Q: A tryptophan stands out at the binding site of this target, a bacterial mitomycin resistance protein. How does the starting 79-residue minibinder meet it?

Target: MKTTRTGNDDKIVRLTDIPNIGPAMARDLNLLGIKQPEQLRGRDPYLLYGDLCRITGKHQDPCVLDVFIAAVRFLAGEPARPWYHYTAERKATLRRKKAADGSR

Starting binder: GNAEELRRLFSRKDFEKALEAANRMFVRGEMDQEILEFLRKELRKFKKKEGLSDEELDFLEAIKFMVNRYPDVFEEEEQ

Predicted structure:
């Protein structure tokens, strides 16, 4: 009666254990084939957002991207922060990416 | 309760704490109809204002995201 979880997983085992990730965001990650935190670790949140828009055929709310940024940053060892702390960074980054694409 | 907390935070214009409370309720599935209707009403008030700062616009985007996404995920599936 002692089959327990291993190692460092006592806090972050499921996607919903990640700060800011509830059922809504976990569903989006599942659509991307991401079922557990290790599959999200090290991913590029901007590529994930673009892929989500592509596979759903919908212009997803850009706040989804902010949630992805927060989650990836947390899994990389940064302190837990609310996803909406990343909105300004996201907007600046998207402006740079759009300018780069438009110049060529 | 939760609705009273949100009303207080909005009336004080404490956007950071309002977002924190709303996000907590969103992530935990604690946004009932009273809370959703309150947030929708607040969104309409903000839409009527002119000269919103970038911070106020970001706040509106965040609240709108949570209000719109919440019914899709937590809606009852059967009768």
């Amino acid at each position: 009666m002692k089959t327990t979880r291993t190692g460092n997983d006592d806090k972050i085992v499921r996607l919903t254990d990640i700060p800011n990730i509830g059922p809504a965001m976990a569903r989006d990650l599942n659509l991307l084939g991401i079922k557990q935190p290790e599959q999200l670790r090290g991913r590029d949140p901007y590529l994930l957002y673009g892929d989500l828009c592509r596979i759903t055929g919908k212009h997803q709310d850009p706040c989804v991207l902010d949630v992805f940024i927060a989650a990836v940053r947390f899994l990389a060892g940064e302190p837990a922060r609310p996803w909406y702390h990343y909105t300004a960074e996201r907007k600046a980054t998207l402006r740079r990416k759009k300018a780069a694409d438009g110049s060529r | 309760g939760n609705a009273e907390e949100l009303r207080r935070l909005f009336s004080r214009k404490d956007f950071e704490k309002a977002l924190e409370a709303a996000n907590r309720m969103f992530v935990r599935g604690e946004m009932d109809q009273e809370i959703l209707e309150f947030l929708r009403k607040e969104l309409r008030k903000f839409k009527k204002k002119e000269g919103l700062s970038d911070e106020e616009l970001d706040f509106l985007e965040a609240i709108k995201f949570m209000v719109n996404r919440y019914p899709d995920v937590f809606e009852e599936e059967e009768q």

A: That is target W83, contacted by N23 on binder helix 2 and by A62 and F65 on helix 4. Salt bridges to target D28 and K91 flank it. All structures and outcomes here are computed, and none of these binders has been made or assayed.

Q: Trial 1 makes D58E, A62R and F65Y. D58 pairs with target K91, A62 rests on target W83, and F65 nestles among target M25, D61, C63, V64 and W83. What happens?

A: It ranks worse than the start. E58 keeps the salt bridge, R62 adds hydrogen bonds to target Y84 and T87, and Y65 trades target M25 for V67. Binder F26 loses target A24, so the added bulk may disturb the fit.

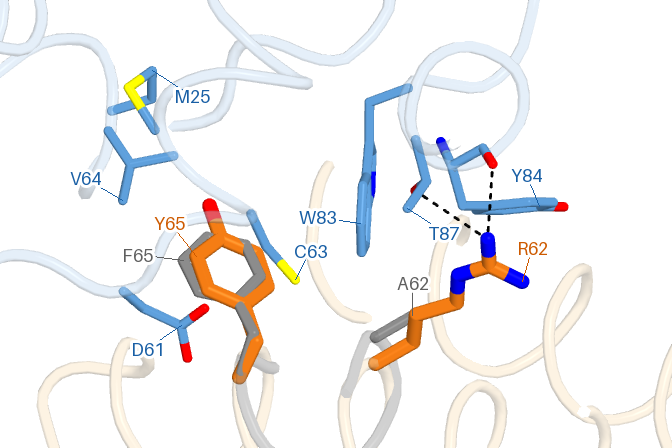
F65Y and A62R near target C63, W83 and Y84, with old side chains gray, new ones orange and target residues blue. Dashes in these pictures mark polar contacts in a single prediction; a bond that most other predictions lack is treated as absent in the text.

Q: Trial 2 tries D54E and R69K on helix 4. D54 has no stable contact, while R69 pairs with target D28 and hydrogen-bonds to target Q60.

A: This is predicted to bind better and becomes the current lead. E54 stays free, and K69 keeps only the salt bridge. Lysine may suit that acid better, though neither substitution is isolated.

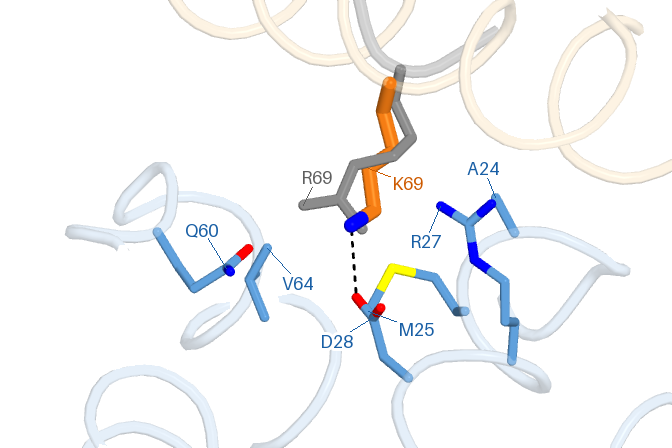
R69K beside target D28 and Q60.

Q: Trial 3 brings D72H and V73I, late in helix 4, where neither residue steadily touches the target in the current lead.

A: They are predicted to be tolerated, without gain, and are not kept. H72 grazes target R27 and I73 meets target P23 and A24, contacts that apparently add little.

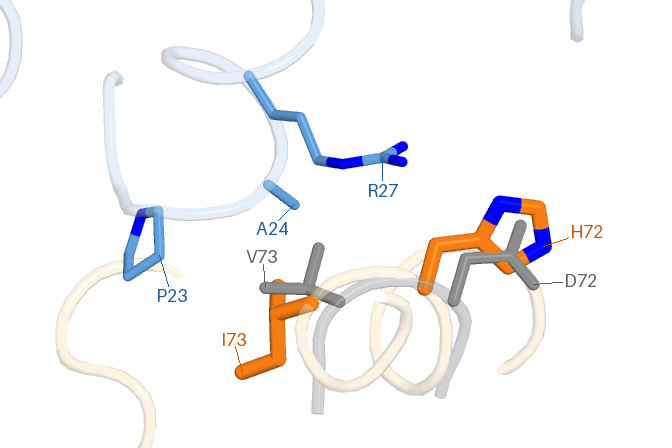
V73I and D72H near target P23, A24 and R27.

Q: What about N23F and D58W in trial 4? N23 hydrogen-bonds to target W83 and leans on Y84, and D58 pairs with target K91.

A: The variant ranks far worse. F23 lies against target P82, W83 and Y84, and W58 reaches target Y84 and T87. The rings probably cannot repay the lost hydrogen bond and salt bridge.

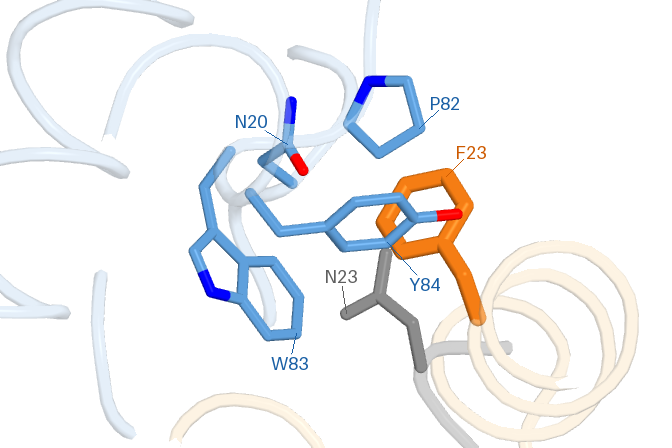
N23F among target N20, P82, W83 and Y84.

Q: Trial 5 combines M31F in a loop, K47A on helix 3 and Y70A on helix 4. None of the old residues holds the target.

A: It ranks about the same, so the current lead stays. Binder E76 gains a salt bridge to target R27, but the substituted positions remain off the interface, which may explain their indifference.

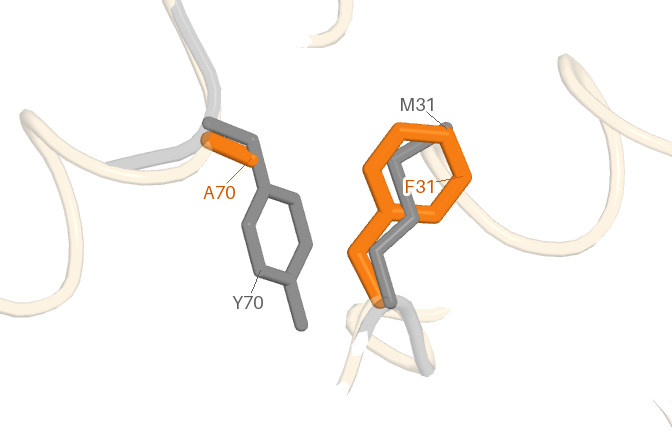
M31F and Y70A, with no target residue close enough to draw.

Q: Trial 6 makes L19F, A62I and D72N. L19, on helix 2, touches target Y84, A62 touches target W83, and D72 is free.

A: It underperforms badly in silico. F19 still meets target Y84, I62 touches both target rings, and N72 stays free. Larger side chains may crowd this aromatic pair.

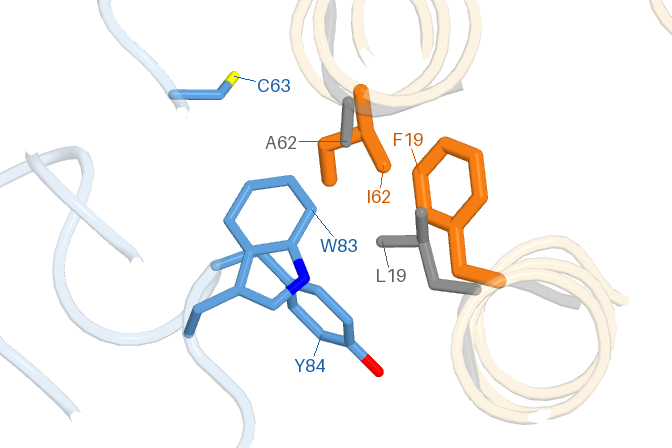
A62I and L19F against target W83 and Y84.

Q: Trial 7 introduces G29A in the loop after helix 2, plus K64R and D72A on helix 4. All three positions lack steady contacts.

A: The set is predicted to be advantageous and is carried forward. A29 touches target P23, R64 forms a salt bridge with target D61, and A72 has a backbone hydrogen bond with target R27. Any of these additions could contribute.

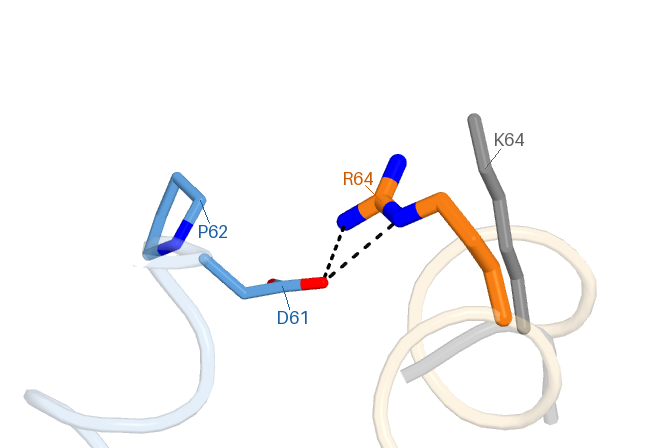
K64R beside target D61 and P62.

Q: Trial 8 pairs K69R with V73Y. K69 bridges to target D28, and V73 now sits on target P23 and A24.

A: Predicted binding is much worse. R69 regains target Q60 and Y73 keeps valine's partners, but binder F26 and A29 lose target A24 and P23, respectively. The larger residues may displace their neighbours.

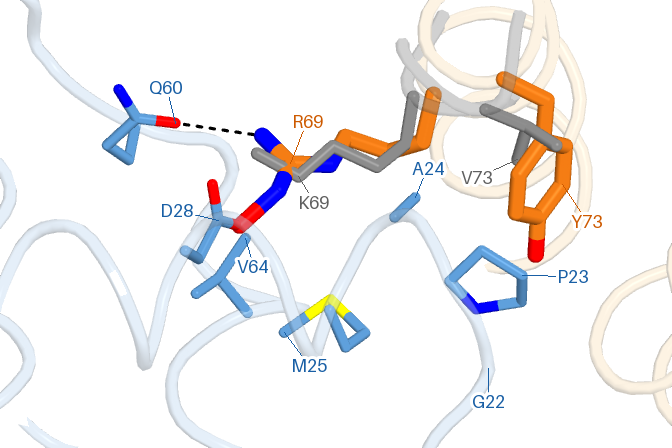
K69R and V73Y near target P23, A24, D28 and Q60.

Q: Trial 9 makes N23Y, F26Y and A72D. On the target, N23 hydrogen-bonds to N20 and W83, helix 2's F26 covers A24, and A72 bonds to R27.

A: This ranks worse. Y23 loses the hydrogen bond to target W83, Y26 moves onto that tryptophan, and D72 exchanges target R27 for A24. Binder V27, A29 and V73 also shed contacts, suggesting a looser hold on target N20 through A24.

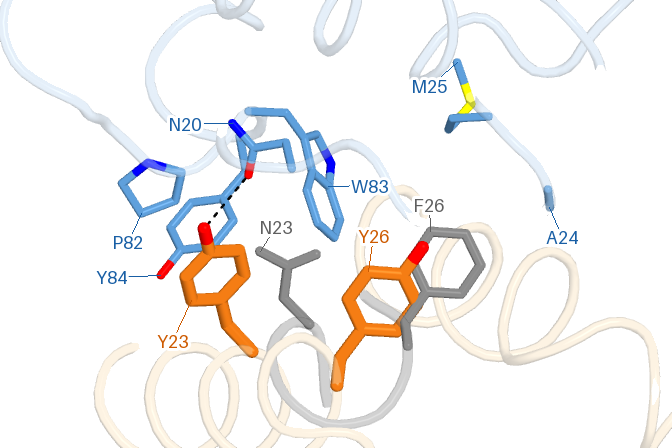
N23Y and F26Y around target N20, A24 and W83.

Q: In trial 10, E20M, E75N and E76D replace glutamates that only brush the target, the first at Y84 and the others at R27.

A: The ranking hardly moves, and none is kept. M20 makes a backbone hydrogen bond with target Y84, while N75 and D76 are free. These peripheral side chains seem to matter little.

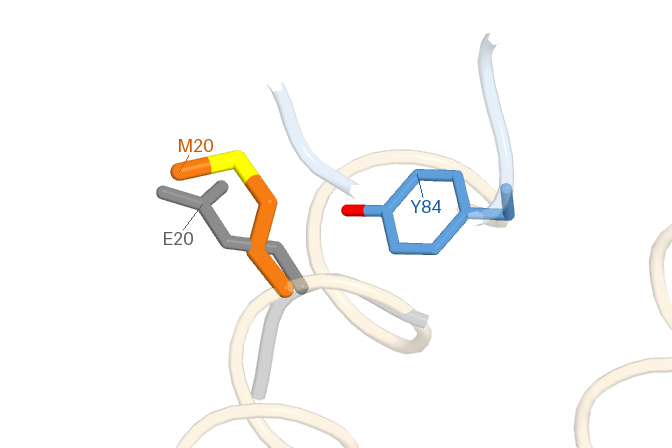
E20M beside target Y84.

Q: Trial 11 tries L19N, F65N and A72L. L19 contacts target Y84, F65 fills the pocket beside target W83, and A72 bonds to target R27.

A: Together they are predicted to be severely damaging. No reliable bound arrangement emerges, so new contacts cannot be read. Replacing two hydrophobic contacts with small polar amides is a plausible cause.

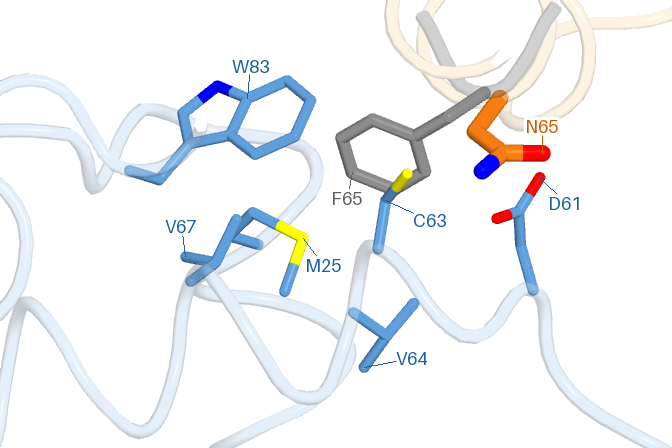
F65N laid onto the earlier design's pose, among target M25, C63, V64, V67 and W83.

Q: And V27E with M66R in trial 12? V27, on helix 2, touches target N20, and M66, on helix 4, touches target W83.

A: That ranks far worse. The binder shifts, E27 loses contact, and although R66 stays on target W83, binder N23 loses its hydrogen bonds. Charges are probably costly where nonpolar side chains were packed.

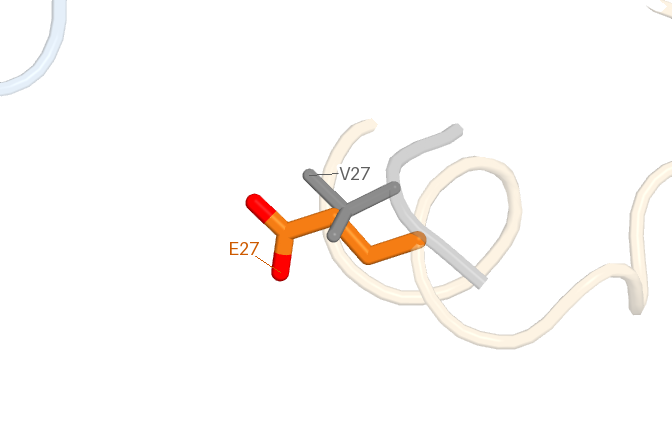
V27E with the old binder laid onto the new pose and no target residue close enough to draw.

Q: Trial 13 makes K69A, A72D and E78D. K69 pairs with target D28, A72 bonds to target R27, and E78 is free in the tail.

A: It is predicted to bind worse. A69 merely grazes target A24, and neither aspartate engages. Losing the salt bridge or backbone bond could explain it.

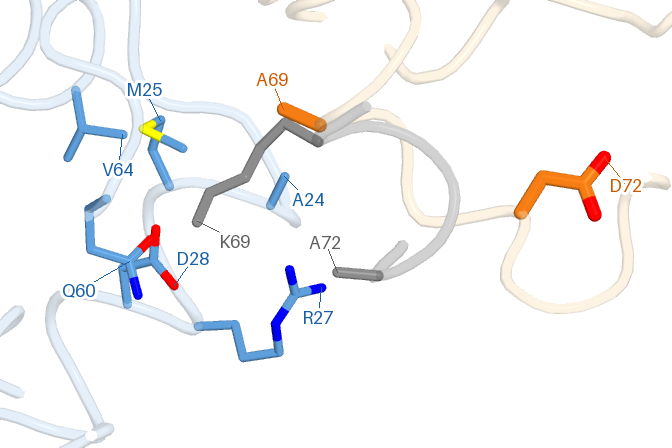
K69A and A72D near target A24, R27 and D28.

Q: Trial 14 combines E20A, F65R and E75L. The glutamates skim target Y84 and R27, while F65 occupies its pocket.

A: The design underperforms severely in silico, and its placement on the target is uncertain. Since both glutamates were replaceable in trial 10, suspicion falls on putting charged arginine into a largely hydrophobic pocket.

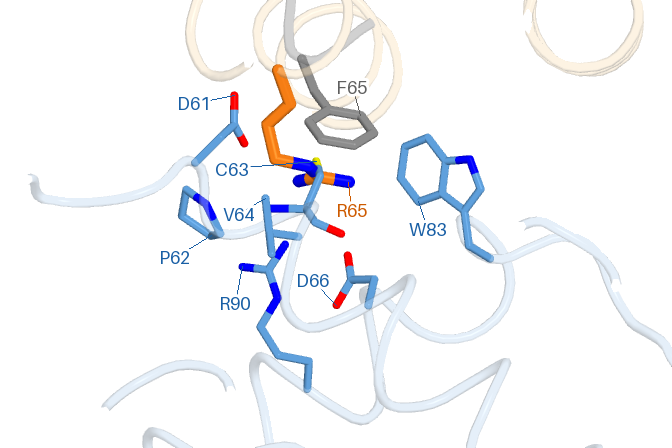
F65R laid onto the earlier design's pose, near target D61, C63, V64 and W83.

Q: Trial 15 has V27S, D58L and E76T. V27 rests on target N20, D58 pairs with target K91, and E76 brushes target R27.

A: It ranks far worse. S27 and L58 make only glancing contacts, and T76 has no steady one. Lost valine packing and the broken salt bridge may both count.

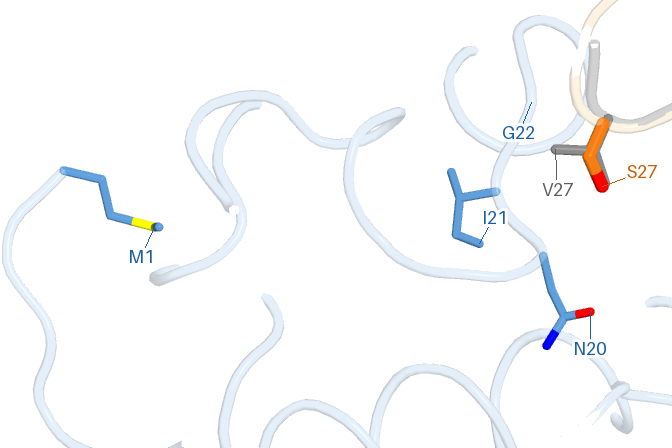
V27S near target N20, I21 and G22.

Q: Trial 16 makes I35V on helix 3, with E61D and P71E on helix 4. Only E61 has a steady partner, a salt bridge to target K91.

A: This outperforms the current lead in silico and replaces it. Binder D61 loses that bridge and just grazes target C63, while V35 and E71 are free. Elsewhere, binder F26 gains target M25, and V73 and E76 engage target R27. The substituted residues' own contacts do not explain the gain.

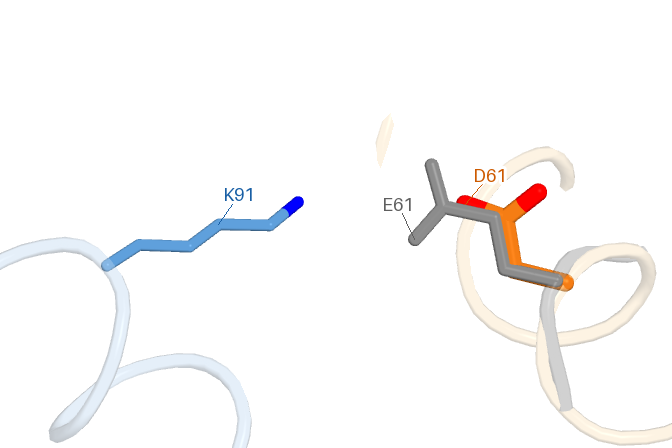
Binder E61D near target K91.

Q: Trial 17 tries V27P and D61Q. V27 lies against target N20, and binder D61 skims target C63.

A: The pair is predicted to be highly damaging. Both new residues touch only lightly, and binder F26 loses target A24 and M25. Proline, lacking a backbone amide hydrogen, may distort helix 2.

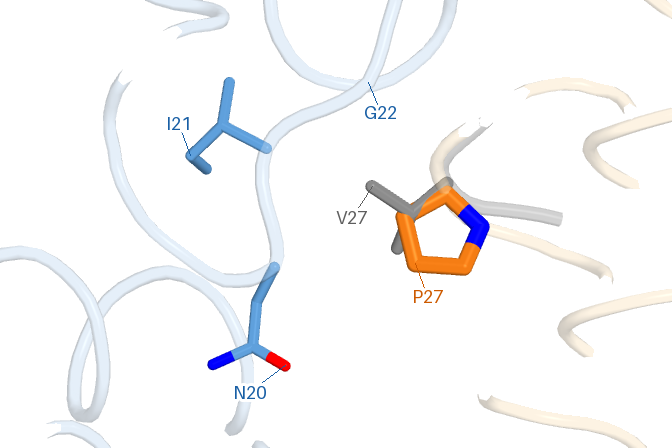
V27P beside target N20, I21 and G22.

Q: Trial 18 joins F65Y and V73I. F65 contacts target D61, C63, V64, V67 and W83, and V73 contacts target A24 and R27.

A: It is predicted to bind much worse. Y65 adds target M25, but I73 loses target R27, and binder F26 and M66 lose target M25 and W83, respectively. Since V73I was tolerated in trial 3, tyrosine's hydroxyl in a snug pocket is the likelier problem.

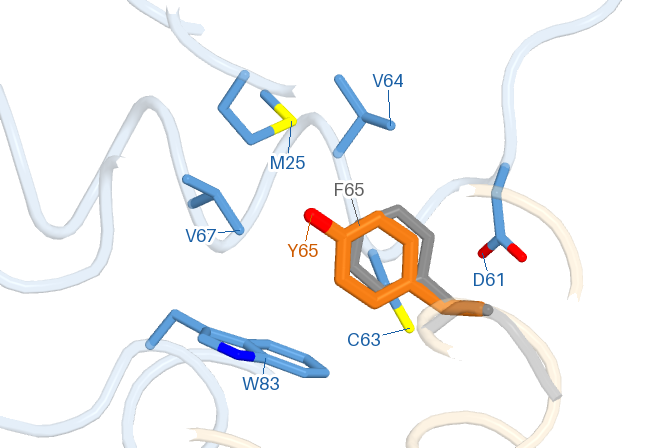
F65Y among target M25, C63, V64, V67 and W83.

Q: Trial 19 makes E4D on helix 1, with I63L and V73Y on helix 4. Only V73 touches the target, at A24 and R27.

A: It ranks about level, and the current lead stands. D4 and L63 stay free, while Y73 adds target P23. Tyrosine can evidently fit, so trial 8's result may reflect K69R, the combination or the different surrounding sequence.

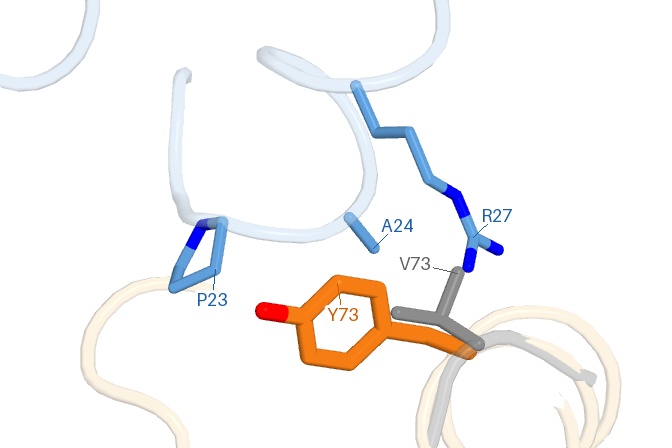
V73Y against target P23, A24 and R27.

Q: Which design is best overall?

A: The trial 16 design, which ranks far better than the start and has a confidently predicted interface. It carries G29A, I35V, D54E, E61D, K64R, R69K, P71E and D72A.

Final binder: GNAEELRRLFSRKDFEKALEAANRMFVRAEMDQEVLEFLRKELRKFKKKEGLSEEELDFLDAIRFMVNKYEAVFEEEEQ

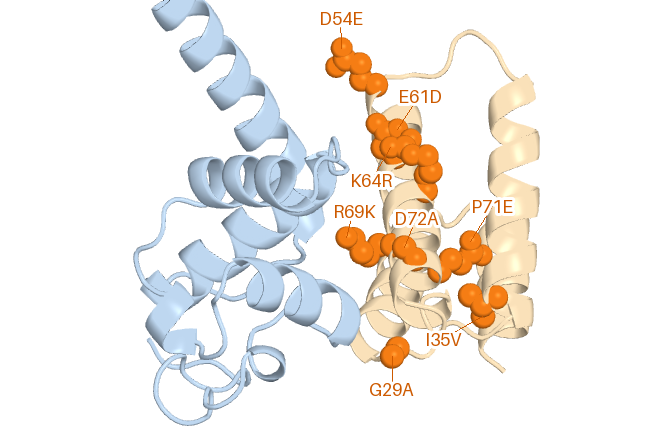
The final complex, with the target pale blue, the binder pale orange and side chains that differ from the start as orange spheres.

Q: What does this target want from a binder?

A: The predictions favor phenylalanine at binder position 65, in the pocket beside target W83. Around target W83 and Y84, they favor a hydrogen-bonding N23, a small A62, and nonpolar L19 and M66. Binder F26 and V27 supply hydrophobic packing on target N20, A24 and M25. At the edges, binder D58, K69 and E76 complement the charges of target K91, D28 and R27, though E76 appears replaceable. Alanine is favored at 72, and position 73 can accept larger side chains.

Because the substitutions came in groups, individual preferences remain inferences. Still, the predictions argue against polar or charged groups at 65, extra bulk at 19 and 62, rings at 23, charge at 66, polar residues or proline at 27, and removing the charges at 58 and 69.